The target is the flagellar protein FliT from Aquaspirillaceae: MSEGAFADWLAVLTLAQQAHEAVSQADWDTFLQLEDQYFSALAATQARPVNIASLDADRHEAFTQLVQQVIDLHQETALLAEGYRNQLADELALTSNQGRLLKLYK

The starting binder is a nanobody, numbered sequentially along its chain: EVQLVESGGGLVQPGGSLTLSCAASGFTFSGVINAWYRQAPGKKRELVAFILPGGDPGYMDSVKGRFTISRDNAKNSVYLQMNSLRAEDTAVYYCAAINLRRGETSWGQGTLVTVSS

The two are predicted to dock like this:
Amino acid sequence: MSEGAFADWLAVLTLAQQAHEAVSQADWDTFLQLEDQYFSALAATQARPVNIASLDADRHEAFTQLVQQVIDLHQETALLAEGYRNQLADELALTSNQGRLLKLYK
Amino acid sequence: EVQLVESGGGLVQPGGSLTLSCAASGFTFSGVINAWYRQAPGKKRELVAFILPGGDPGYMDSVKGRFTISRDNAKNSVYLQMNSLRAEDTAVYYCAAINLRRGETSWGQGTLVTVSS
């Protein structure tokens, strides 16, 4: 198994960690700047897939854990980003409703 | 509409086998990670197995050697073959399609597997 295949998934993990940190701090500029790098790293993992069947037990376990970490971070980041988008939508809806209510009192 | 539907759950004795199926409608599995999760009563939902877009599978230690995940892109379906079942495998099993590019995960409704002596 070549180190290149792990290197591609390690790059995805690093970028996923950076994206998660950016969303956690509401740093949307950084989050958006990471997007192209993340997609490029993902594409590399598909172009050079790891042959998991050829790995010894320790390397297979390490790779499985790496992919699990990427999945977990991805899902956590998506939940944080969705929460922010929903909060913004709720604030916009409240502002519109408040305007209508003020018109009714006159 | 994207939809995942699990089937194949049931009651089985320890040491027995079951095959779970997950059929997708409204999308294809192109570029997604397919995964099986399970949730036992009172516990967190946990990843059991995944299959990468290129077809390479991964398994958590608790099921390695006993469970096999596979995908049939022509049938738009994912399978989990469960052998040598133990009481600790009792859970609701969920199929997931994880799109790392779109930031989306789709979930099925779950199928109950009960392993009882």

All structures here are predicted, and every effect comes from comparing computed interfaces, not from measurement.

The first trial makes the change P57A in the binder's CDR2, where the proline only grazes target I52 and H60. Predicted binding is about the same, and the starting design remains the reference for comparison. Alanine grazes the same two residues, which suggests that the proline ring adds little here.

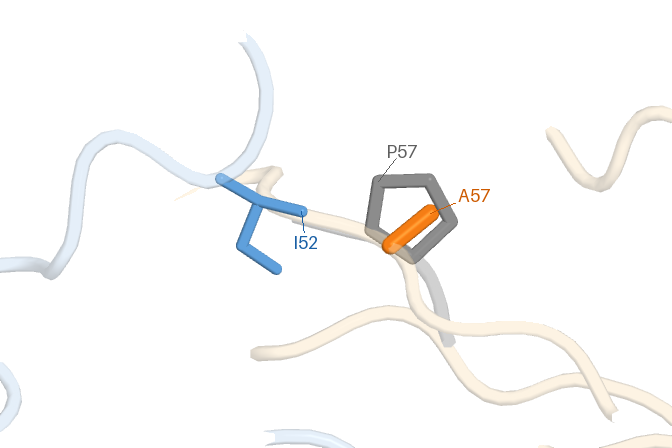
P57A beside target I52, with the old side chain gray, the new one orange and target residues blue. These views use one predicted model apiece and draw its polar contacts as dashes; the text goes by what most predictions agree on, which may be fewer bonds.

G103A adds a methyl group to a CDR3 glycine in faint contact with target H74 and A78. The modelled interface improves, and this design becomes the reference. The alanine's own contacts stay faint, but neighboring binder R102 gains a backbone hydrogen bond to target H74. Replacing a flexible glycine may steady the loop against this helix.

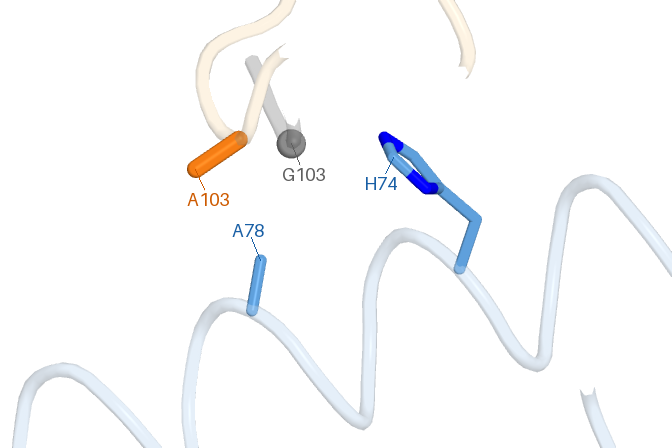
G103A with target H74 and A78.

In CDR2, G58D replaces a glycine that just reaches target T64. The variant is a far poorer predicted binder. It cannot be placed on the target with confidence, so there are no new contacts to interpret. One possible cause is the cost of stripping water from a carboxylate so near the target surface.

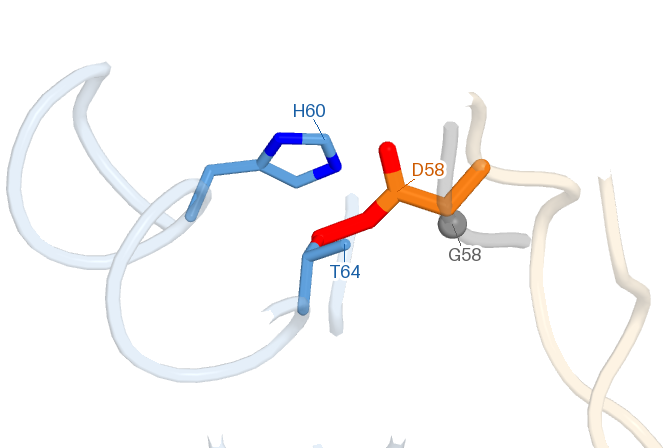
G58D with target H60 and T64.

L100N alters the CDR3 leucine that nestles among target W9, L42, V70 and H74. Predicted binding is much weaker. The nanobody shifts, the asparagine merely brushes target F39, and binder M60, N99 and R101 all lose contacts. A small polar amide is probably a poor match for the largely nonpolar hollow that leucine fits.

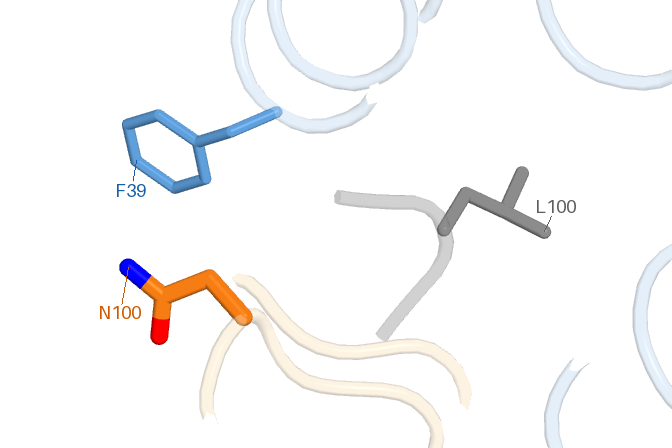
L100N near target F39, with the old binder superposed on the new pose.

T105R exchanges a CDR3 threonine, hydrogen-bonded to target Q75, for a long cationic side chain. The change is computed to be strongly unfavorable. No reliable binding arrangement emerges, though arginine may simply be too long to reproduce the threonine's close polar contact.

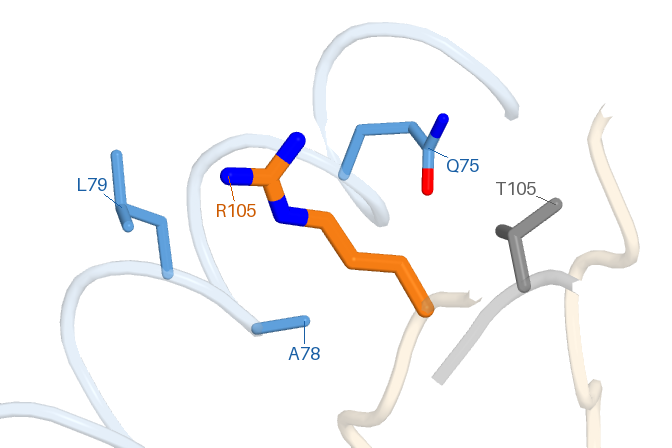
T105R with target Q75, A78 and L79.

R101V removes a CDR3 arginine that lies against target F39 and hydrogen-bonds to its backbone. The modelled interface deteriorates sharply. Valine packs against target F39 and L42, and binder P53 and I98 gain packing, but the arginine's hydrogen bond is gone, as is the one between binder R102 and target H74. The added packing apparently cannot replace these polar links.

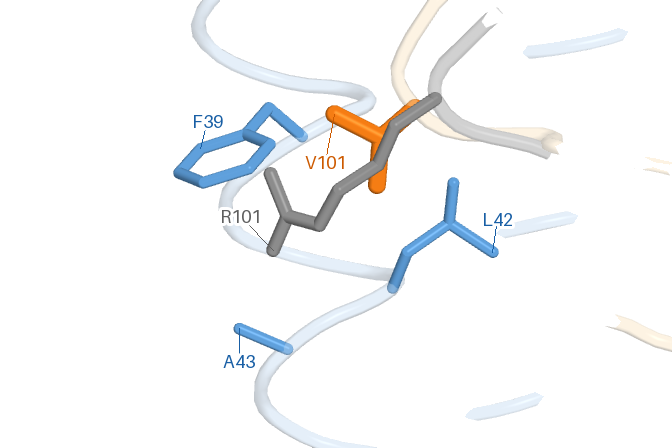
R101V with target F39, L42 and A43.

Back in CDR2, D56A trims an aspartate that rests on target I52. The result is a better predicted binder, and the reference now carries D56A+G103A. Alanine keeps the contact with the isoleucine, while binder P57 gains a backbone hydrogen bond to target H60. A methyl group likely suits this hydrocarbon neighbor better than a charge does, letting the loop settle.

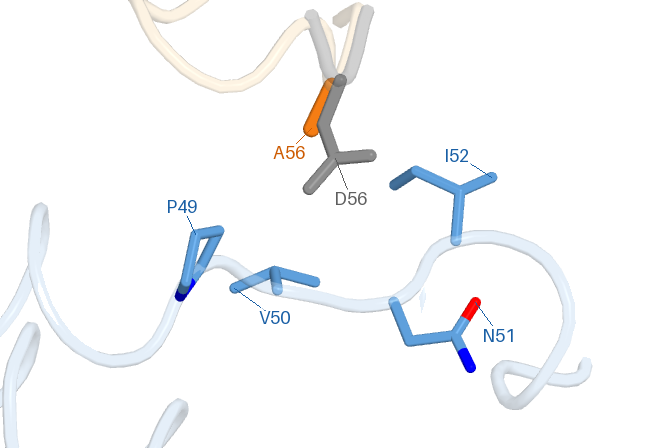
D56A with target P49, V50, N51 and I52.

N99D puts a charge on a CDR3 residue that makes a backbone hydrogen bond to target H74. The computed effect is neutral, and the change is not kept. That bond persists, and binder L100 gains a backbone hydrogen bond to target Y38. Position 99 seems to act through its main chain, which both residues supply.

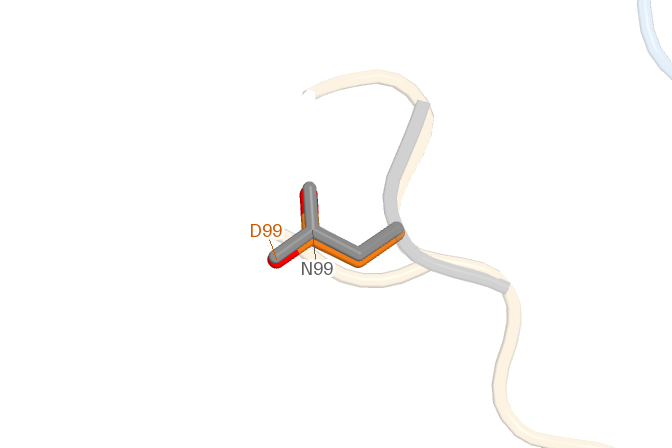
N99D, with no target residue near enough to be drawn.

G58L returns to the CDR2 glycine that skims target T64. Predicted binding is essentially unchanged, so the glycine stays. Leucine packs against target I52 and F63, and two hydrogen bonds appear elsewhere. However, binder L52 loses its contact with target V67, binder P57 its bond to target H60, and binder K64 its salt bridge to target E61. Gains and losses appear to cancel, and the tolerance of leucine suggests that aspartate's problem was charge rather than size.

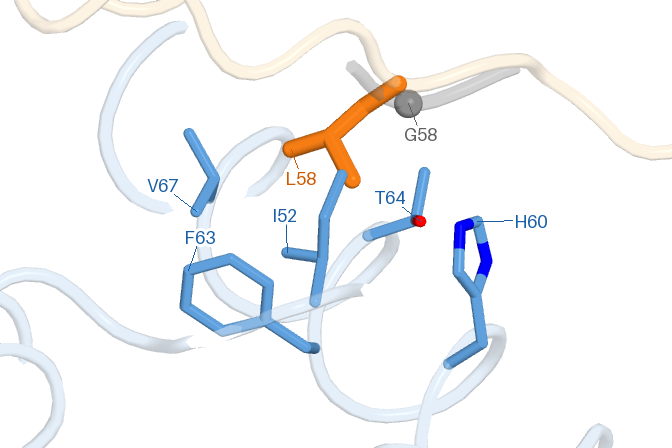
G58L among target I52, H60, F63, T64 and V67.

F50S takes away a CDR2 aromatic ring that spans target T64, V67 and I71. The change is computed to be highly unfavorable. The complex is too uncertain for its contacts to be read, but serine presumably cannot cover the successive helical turns on which the ring lay.

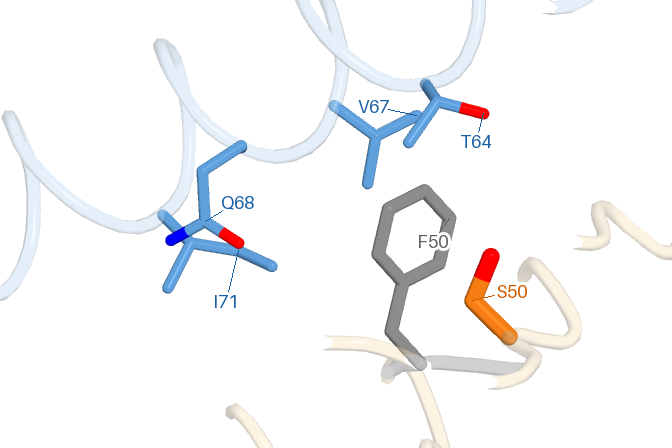
F50S with target T64, V67, Q68 and I71.

A103G restores the original CDR3 glycine in place of an alanine that lightly touches target H74 and A78. Predicted binding is weaker, and alanine is retained. Glycine grazes only the histidine, and binder N99 and R102 both lose their backbone hydrogen bonds to it. This supports the idea that position 103 helps set the shape of the loop.

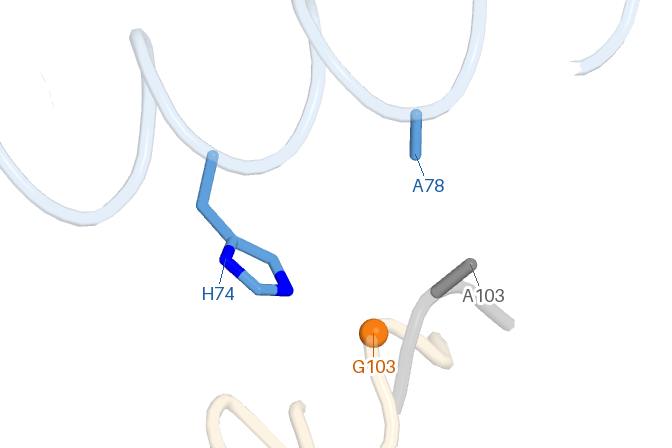
A103G with target H74 and A78.

A103V instead enlarges that alanine at the edge of target H74 and A78. The modelled interface holds level, and the reference stands. Valine makes fuller contact with target A78 to no evident benefit, so one methyl group may already provide the restraint the loop needs.

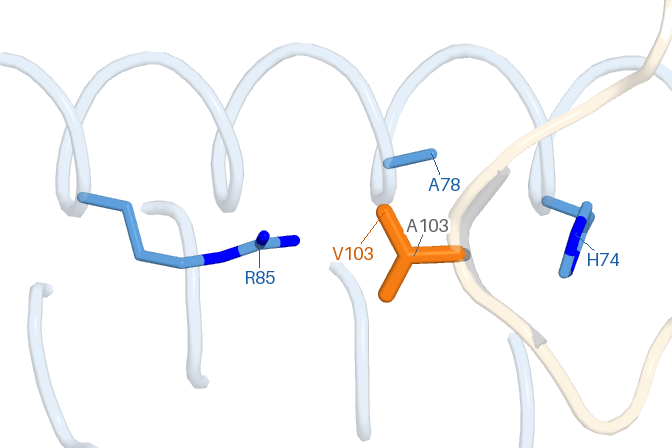
A103V with target H74, A78 and R85.

L100D substitutes an acid for the CDR3 leucine seated against target W9, L42, V70 and H74. This is a much poorer predicted binder. Of those partners, aspartate keeps only L42. New packing appears elsewhere, but binder I33 parts from target I71, and binder P57 and N99 lose their backbone hydrogen bonds. As with asparagine, a short polar group probably fails to fit this hydrophobic site.

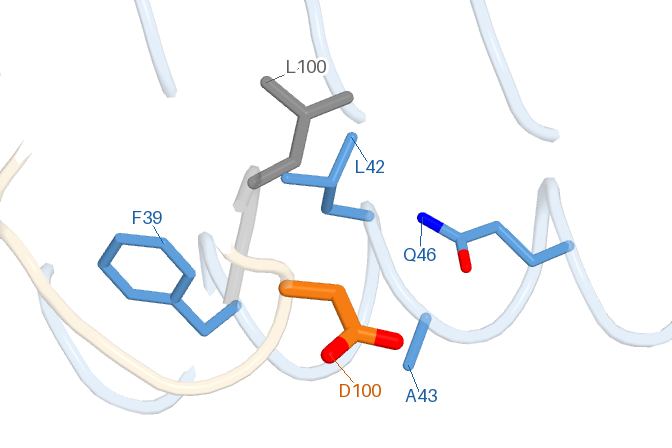
L100D with target F39, L42, A43 and Q46, the old binder overlaid on the new pose.

In CDR1, G31T replaces a glycine in marginal contact with target Q46. The change is computed to make little difference and is not carried forward. Threonine finds no consistent partner on the target, suggesting that this position is peripheral.

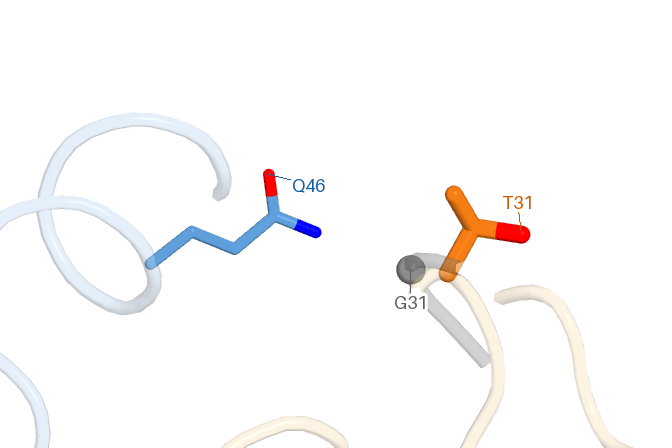
G31T with target Q46.

L100F offers target W9, L42, V70 and H74 an aromatic ring in place of the CDR3 leucine they surround. The modelled interface deteriorates greatly. Phenylalanine keeps all four contacts and adds target I71, yet the backbone hydrogen bonds of binder P57 and N99 disappear. The bulkier ring may prop the two surfaces apart, which would mean that this site selects for shape as well as hydrophobicity.

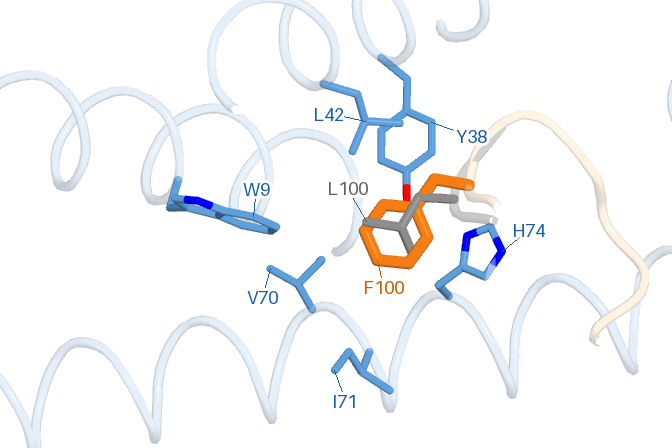
L100F among target W9, Y38, L42, V70, I71 and H74.

I98N swaps a CDR3 isoleucine that leans on target I71 for an amide. Predicted binding becomes far weaker. Asparagine instead contacts target H74 and hydrogen-bonds to target Q75, while binder L100 loses target W9, binder P57 its hydrogen bond and binder K64 its salt bridge. The pairing of the two isoleucines likely helps align the wider interface.

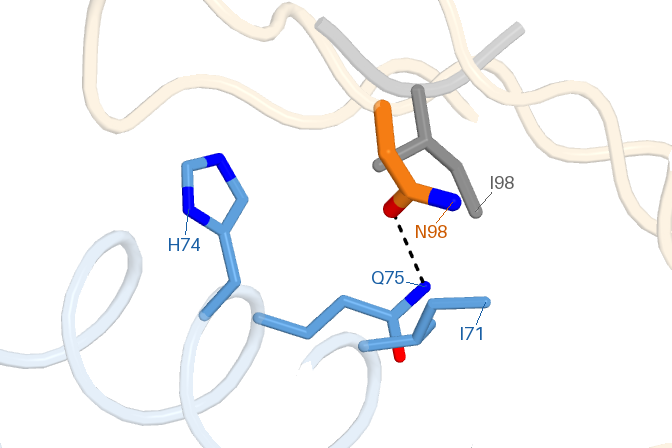
I98N with target I71, H74 and Q75.

The best design overall carries D56A+G103A, has a confidently modelled interface and is a far better predicted binder than the start: EVQLVESGGGLVQPGGSLTLSCAASGFTFSGVINAWYRQAPGKKRELVAFILPGGAPGYMDSVKGRFTISRDNAKNSVYLQMNSLRAEDTAVYYCAAINLRRAETSWGQGTLVTVSS

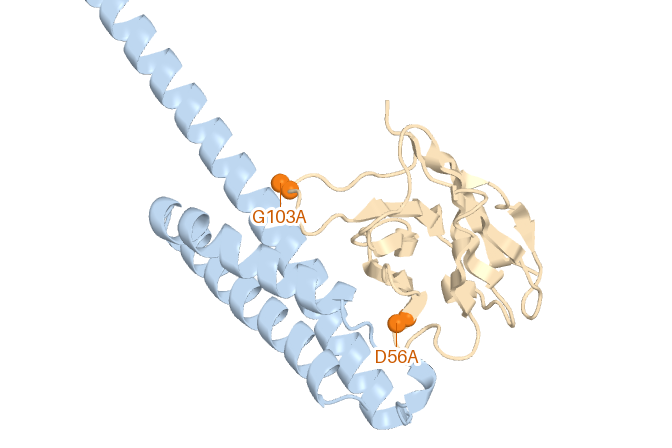
The whole final complex, with the target pale blue, the binder pale orange and the side chains from D56A+G103A as orange spheres.

The predictions favor a binder that covers FliT's nonpolar helical surface with closely fitted hydrophobic side chains. These are phenylalanine at binder position 50 over target T64, V67 and I71, isoleucine at 98 against target I71, and leucine at 100 among target W9, L42, V70 and H74. Around them, the models favor keeping binder R101 hydrogen-bonded to the backbone of target F39, and binder T105 to target Q75. Alanine at binder position 56 and alanine or valine at 103 appear to support the backbone hydrogen bonds that tie the loops to target H60 and H74.

Binder positions 31, 57 and 99 tolerate the changes tried, and 58 accepts leucine. The predictions argue against small polar residues at 50, 98 or 100, phenylalanine at 100, aspartate at 56 or 58, valine at 101, glycine at 103 and arginine at 105. Extra packing brings no predicted gain when it comes at the expense of the loops' hydrogen bonds to the target.